# Shaping a minibinder for a transglutaminase-like protein

Our starting design is a 68-residue minibinder that lies with one of its strands along an exposed strand of its target, a transglutaminase-like domain-containing protein from Katanobacteria. Nothing here has been measured: every structure and every effect on binding is a prediction.

The target sequence: MEEIKKYLKHGKQTIPSDKITKLANAVPGDGFDFVVGTLDWLDKNLRVERNRPDWDKTFHKRTAAQIVDDGFSTGCTDVALVFVSLCRTKSIPTKYVEAIGKDWLEDRYKEGRIHGHAFAEVYLNDRWYVVDPEMGTIYVASTPYRFFEIYGTGLDTWDVGLHSFEEMRDKFLDFKKNYESTHL

The starting binder: MKEYEVIVDDDDDDDDDDLVRLTVTPPSGEKFRLVVPRELSGEDDIAELVRVRVNAKGEEVKVTIRRR

Predicted structure:
Amino acid sequence: MEEIKKYLKHGKQTIPSDKITKLANAVPGDGFDFVVGTLDWLDKNLRVERNRPDWDKTFHKRTAAQIVDDGFSTGCTDVALVFVSLCRTKSIPTKYVEAIGKDWLEDRYKEGRIHGHAFAEVYLNDRWYVVDPEMGTIYVASTPYRFFEIYGTGLDTWDVGLHSFEEMRDKFLDFKKNYESTHL
Amino acid sequence: MKEYEVIVDDDDDDDDDDLVRLTVTPPSGEKFRLVVPRELSGEDDIAELVRVRVNAKGEEVKVTIRRR
């Protein structure tokens, strides 16, 4: 399947460093066991540091290798990038997915800001599983996409066309305008 | 025999009442989370999921289920 071959390739943000390659090789198992071990490693070793004063210099700006070297994540995007890099390094076809909360699109999100989330999809046992790398969650026979609209799928954030918060915000606003015109 | 512990997190405040979160502890101790449809969250369904999708290597598997 051409889709499987596409998602074995690294995007520019997911090209592994020597450190990422060593980490991927240190996670025991293959297939599902590797995915589980990788999620466990991320939970234990990649600190999520939200609200950093320099977030605008890191958001959509770092490669997976840089994130691992820096030792912290700024949110769901950074965790997903490292997850995708590790999985592809171990020859697991993996999609990077950008999504918009339906709650925000439908004016039910009360936080006063845009609501987005990054997911991954891994190809295992002849099917795709949706993974939330930040929450360490695998969806089996289900999907979070009943709560989210997908607006980008690709190799990484740069492949989806996101290089800054401003670009993401503009895509969210444009998506919402079209969503309202088709869903009222 | 490989022993798995599954904690079923069925929170009443969860807006996703069609979905059930499972915290699985395999023999290795590396916990992970699964989300399944509620119709597949019974004890026999969880045992089958663990045997088939999580550890399908033909080994005997014991699943201990706890609900929160």
């Amino acid at each position: 399947m051409e889709e499987i071959k596409k998602y074995l390739k690294h995007g520019k943000q997911t090209i592994p460093s020597d450190k990422i390659t060593k980490l991927a090789n240190a996670v025991p198992g293959d297939g599902f066991d590797f995915v589980v071990g990788t999620l466990d490693w991320l939970d234990k070793n990649l600190r999520v540091e939200r609200n950093r004063p320099d977030w605008d210099k890191t958001f959509h700006k770092r490669t997976a290798a840089q994130i691992v070297d820096d030792g912290f994540s700024t949110g769901c995007t950074d965790v997903a990038l490292v997850f995708v890099s590790l999985c592809r390094t171990k020859s697991i076809p993996t999609k990077y997915v950008e999504a918009i909360g339906k709650d925000w699109l439908e004016d039910r999100y009360k936080e006063g800001r845009i609501h987005g989330h990054a997911f991954a999809e891994v190809y295992l046992n002849d099917r795709w599983y949706v993974v939330d790398p930040e929450m360490g969650t695998i969806y089996v026979a289900s999907t979070p996409y009943r709560f989210f609209e997908i607006y980008g799928t690709g190799l990484d954030t740069w492949d989806v066309g996101l290089h800054s918060f401003e670009e993401m915000r503009d895509k969210f606003l444009d998506f919402k305008k079209n969503y309202e015109s088709t869903h009222l | 025999m490989k022993e798995y512990e599954v904690i079923v997190d069925d929170d009443d405040d969860d807006d996703d009442d069609d979905l059930v979160r499972l915290t699985v502890t395999p023999p290795s101790g590396e916990k992970f989370r699964l989300v399944v449809p509620r119709e597949l969250s019974g004890e026999d369904d969880i045992a089958e999921l663990v045997r088939v999708r999580v550890n399908a290597k033909g080994e005997e598997v014991k699943v201990t289920i706890r609900r929160r």

At the center, binder Arg33 and Val35, in the third strand, form backbone hydrogen bonds with target Ile138 and Val140. To one side, binder Phe32 and Val54 meet a target helix at its own Phe32. To the other, binder Asp16, Asp18 and Leu19 reach target Arg146 and Phe147. We compare each variant with the current lead, beginning with this design.

## 1. V35F/P37M

V35F/P37M is strongly disfavored by the calculation. In the lead, binder Val35 rests against target Thr137 and Tyr139, while binder Pro37 covers target Ala141 and Ser142. The variant has no reliable bound structure. Two larger side chains may crowd the paired strands, though we cannot separate their effects.

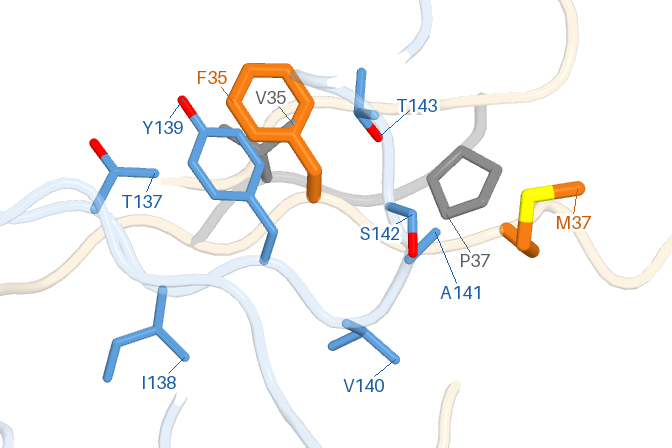
V35F/P37M beside target Thr137 through Thr143, with old side chains in gray, new ones in orange and target residues in blue. Throughout, dashed lines are the polar contacts of just the one model drawn; the text goes by what most predictions agree on, which may be fewer bonds.

## 2. V54T

With V54T, computed binding goes down sharply. Binder Val54, in the helix, touches target Phe32, and threonine swaps one of its methyl groups for a hydroxyl. The model can no longer place the binder with confidence, and that one contact does not explain so large an effect.

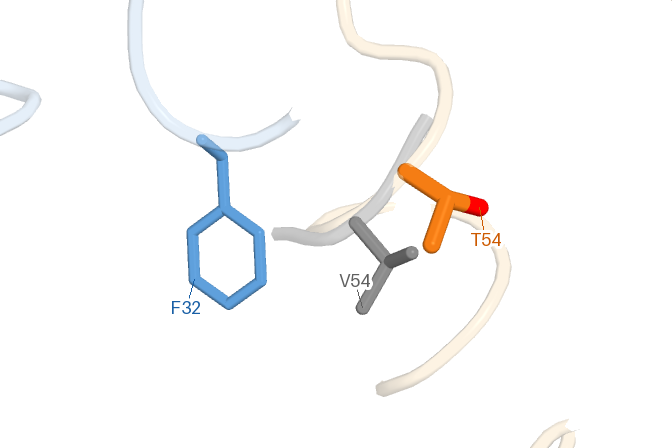
V54T near target Phe32, overlaid on the earlier design's pose.

## 3. V35D

V35D is predicted to destabilize the complex severely, leaving no trustworthy pose. Valine suits a strand and offers a nonpolar surface to target Thr137 and Tyr139. Aspartate is a poor strand former and is costly to shield from water, so it plausibly undermines both pairing and packing.

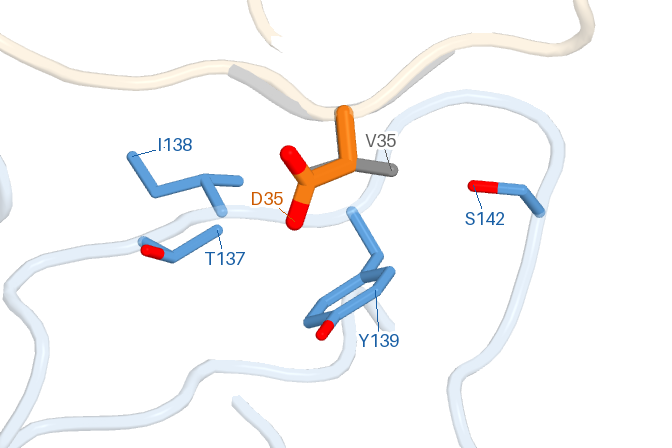
V35D by target Thr137, Ile138, Tyr139 and Ser142, overlaid on the earlier pose.

## 4. L49V/R53E

The calculation strongly disfavors L49V/R53E, and the binding mode becomes uncertain. Both positions are in the binder's helix: Leu49 contacts target Val140, and Arg53 sits close to the like-charged target Arg127. You might expect a charge reversal to help, but the shorter valine could lose its reach, or glutamate could suit the surroundings poorly.

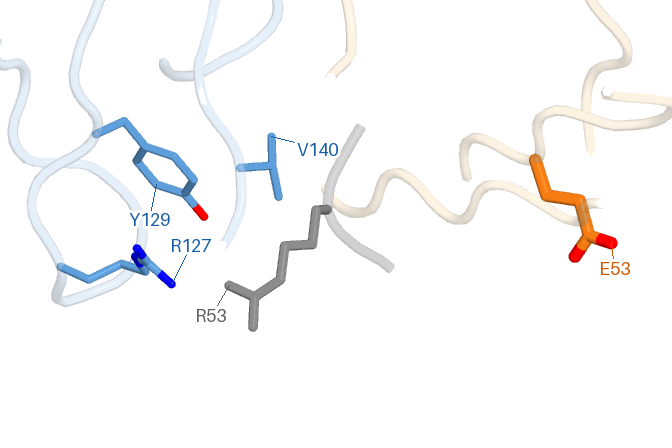
R53E near target Arg127, Tyr129 and Val140, overlaid on the earlier pose.

## 5. F32D/V35A

Computed binding falls steeply with F32D/V35A, and no dependable pose emerges. Binder Phe32 normally lies against target Phe32 and Val36, a greasy patch unsuited to aspartate. Alanine at binder position 35 also offers less surface to target Thr137 and Tyr139. Either loss could be responsible.

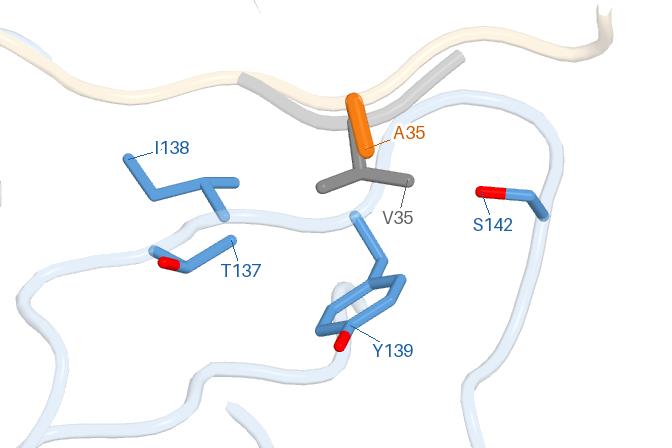
V35A beside target Thr137, Ile138, Tyr139 and Ser142, overlaid on the earlier pose.

## 6. F32M/V36M

F32M/V36M is also heavily disfavored, again without a convincing complex. Binder Phe32 gives up the ring that meets target Phe32 and Val36, and binder Val36, which only grazes target Val140 and Ser142, grows longer. Both replacements are nonpolar, which suggests that shape matters along this strand too.

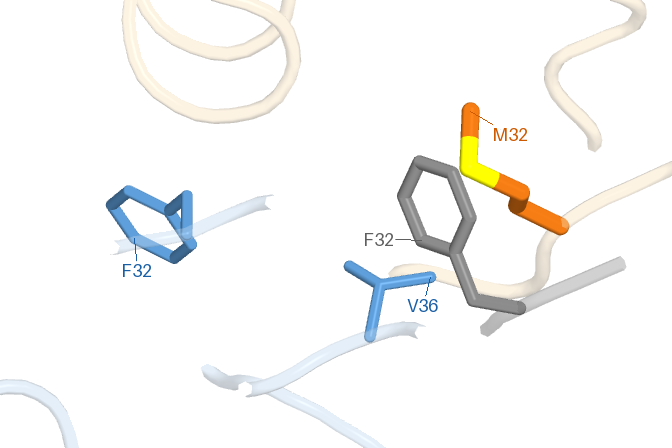
F32M with target Phe32 and Val36.

## 7. E30I/R53L

E30I/R53L is predicted to stabilize the complex greatly, and it becomes the current lead. Binder Glu30, in the third strand, sat near target Asp40, negative against negative. Isoleucine keeps that contact without the charge and adds target Val36. Binder Leu53 sheds the like-charge encounter with target Arg127, nestles against target Phe32 and Tyr129, and hydrogen-bonds through its backbone to target Asn125.

Both changes plausibly trade repulsion for nonpolar packing, and we cannot divide the credit. The far side adjusts too: binder Glu39 replaces Asp18 as the salt-bridge partner of target Arg146, and binder Leu19 and Pro37 reach target Thr143 as contacts with target Ser142 fall away.

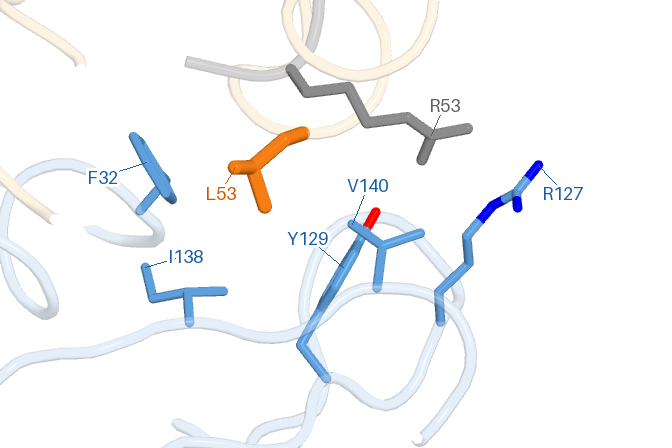
R53L among target Phe32, Arg127, Tyr129, Ile138 and Val140.

## 8. R33L/L53Q

R33L/L53Q sends computed binding far down. Binder Leu33 preserves the backbone pairing with target Ile138 and the contact with target Thr137. Binder Gln53 still meets target Asn125 and Tyr129 but loses target Phe32, and neighboring binder Val52 leaves target Arg127. Binder Asp18 regains its salt bridge, to no avail. I would suspect the polar glutamine beside aromatic rings, although the change at 33 may contribute.

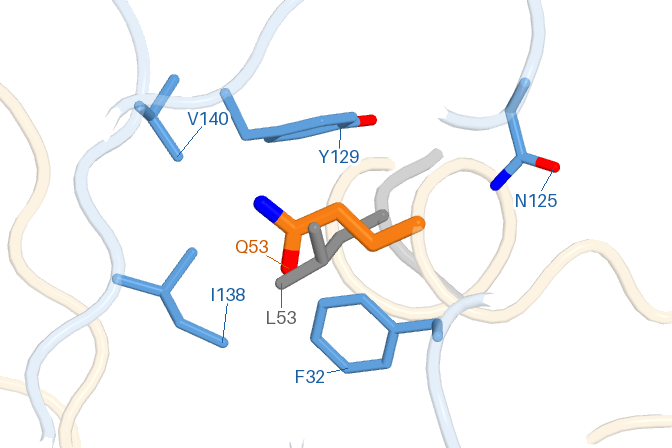
L53Q with target Phe32, Asn125, Tyr129, Ile138 and Val140.

## 9. L49H

L49H is favored by the calculation, so we carry it forward. Binder His49 leans on target Val140 from the helix, just as leucine did. A flat, more polar ring may suit this spot, but the contacts do not tell us why.

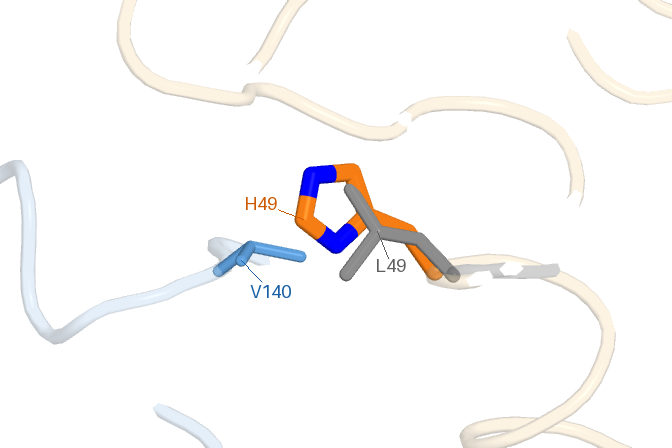
L49H against target Val140.

## 10. E5D

E5D leaves computed binding essentially unchanged, and the lead stands. Binder position 5, in the first strand, has no lasting contact with the target as either glutamate or aspartate, and the charge stays the same.

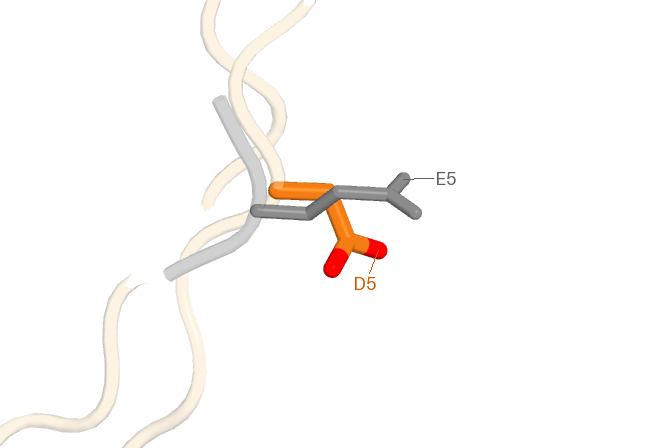
E5D, with no target residue close enough to be drawn.

## 11. K31A/V54A

The calculation is about neutral on K31A/V54A, which we leave behind. Binder Lys31 only brushed target Val36, and binder Val54 touched target Phe32. Neither alanine keeps a steady contact, and binder Leu53 loses its backbone bond to target Asn125. Evidently this lead can spare Val54, so the V54T result in the starting design is no general rule.

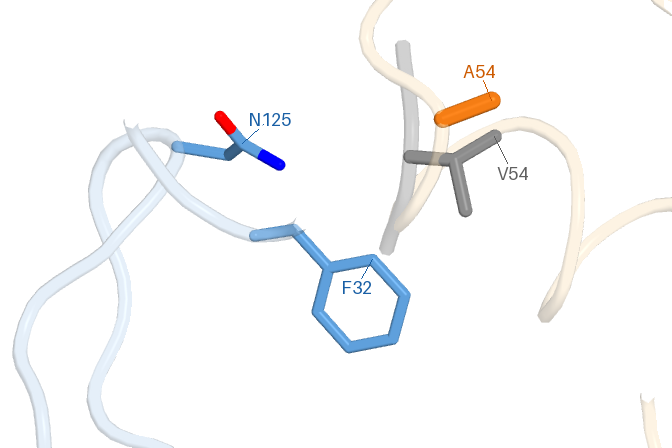
V54A near target Phe32 and Asn125.

## 12. L19V/P26V

Computed binding goes up with L19V/P26V, giving us a new lead. Both positions lie in the binder's second strand. Val19 keeps leucine's contacts with target Thr143 and Phe147, while Val26 reaches target Phe32, which proline did not steadily touch. The added packing is an appealing explanation, but valine also favors strand structure, and neither change is tested alone.

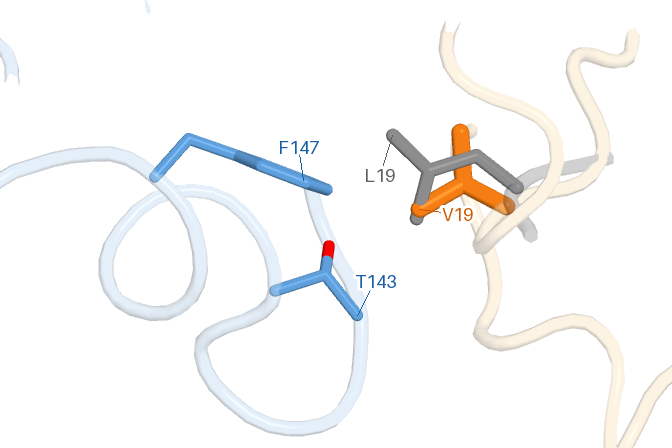
L19V beside target Thr143 and Phe147.

## 13. D16N/L53K

D16N/L53K is predicted to destabilize the complex drastically, and confidence in the pose disappears. Binder Asp16, in a loop, rests on target Phe147, and asparagine keeps its size while removing its charge. Binder Leu53 now sits among target Phe32, Tyr129 and Ile138. Lysine would bring charge into that nonpolar cluster, near target Arg127, making it the likelier cause, though the pairing leaves that open.

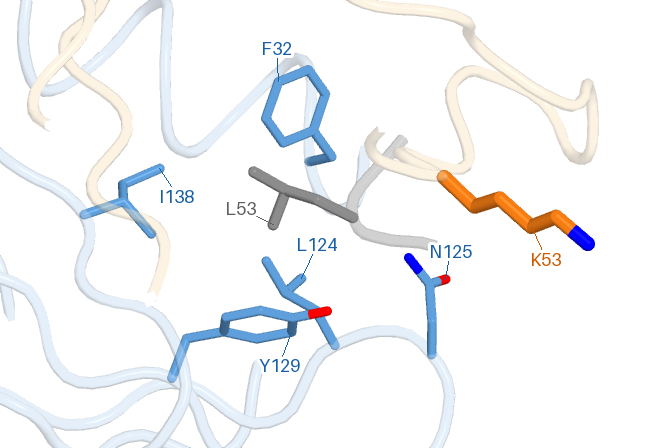
L53K among target Phe32, Leu124, Asn125, Tyr129 and Ile138, overlaid on the earlier pose.

## 14. E43D/N55G

E43D/N55G makes little difference to computed binding and is not kept. Binder position 43, in the helix, holds no steady target contact either way. In the loop beyond, binder Asn55 hydrogen-bonds to target Asn125, which glycine hardly reaches, and binder Val52 loses its backbone bond there too. These polar contacts seem dispensable, perhaps because water can replace them.

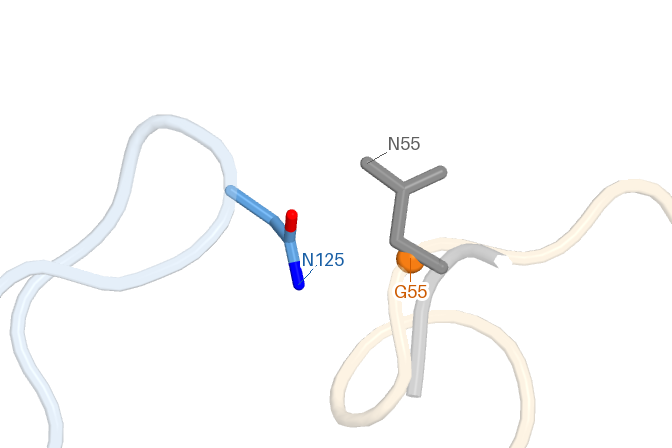
N55G next to target Asn125.

## 15. V52R/V54T

With V52R/V54T, predicted stability stays about level, so the lead is retained. Binder Arg52 keeps valine's contacts with target Asn125 and Arg127, while putting a like charge near the latter. Binder Thr54 still touches target Phe32, and binder Lys2 gains a salt bridge to target Asp33. The same V54T was very costly in the starting design, so perhaps the remodeled interface depends less on this position.

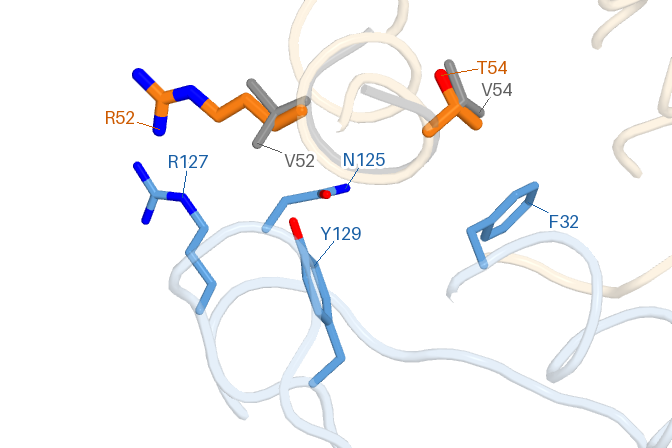
V52R/V54T with target Phe32, Asn125, Arg127 and Tyr129.

## What the predictions favor

The best design overall is variant 12, which carries L19V/P26V/E30I/L49H/R53L. Its modeled interface is confident, and its computed binding is far better than at the start.

The final binder: MKEYEVIVDDDDDDDDDDVVRLTVTVPSGIKFRLVVPRELSGEDDIAEHVRVLVNAKGEEVKVTIRRR

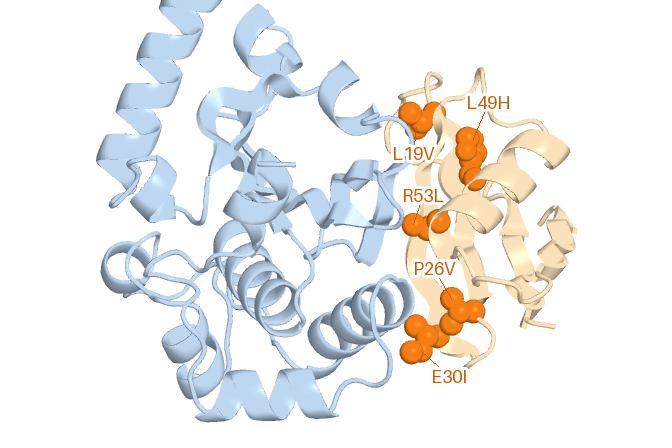
The final complex, with the target in pale blue, the binder in pale orange and side chains that differ from the start as orange spheres.

The predictions favor a binder that pairs its backbone with target Gly136, Ile138 and Val140 through positions 33 and 35. Keep valine at binder 35: aspartate is disfavored alone, and phenylalanine and alanine are each disfavored alongside another change.

Next, they favor nonpolar cover for target Phe32, Val36, Tyr129 and Ile138, supplied by binder Val26, Ile30, Phe32 and Leu53. Every variant that replaces binder Phe32, or puts a polar or charged residue in place of Leu53, scores far worse, though always with a second change present.

Around this core, histidine is preferred to leucine at binder 49, over target Val140. Binder Val19 and Pro37 cover the region from target Ala141 to Phe147, and binder Asp18 and Glu39 pair with target Arg146. Binder positions 31, 52, 54 and 55 appear forgiving once the core is in place. Above all, the predictions argue against disturbing the paired strand, or leaving like charges at binder 30 and 53, opposite target Asp40 and Arg127.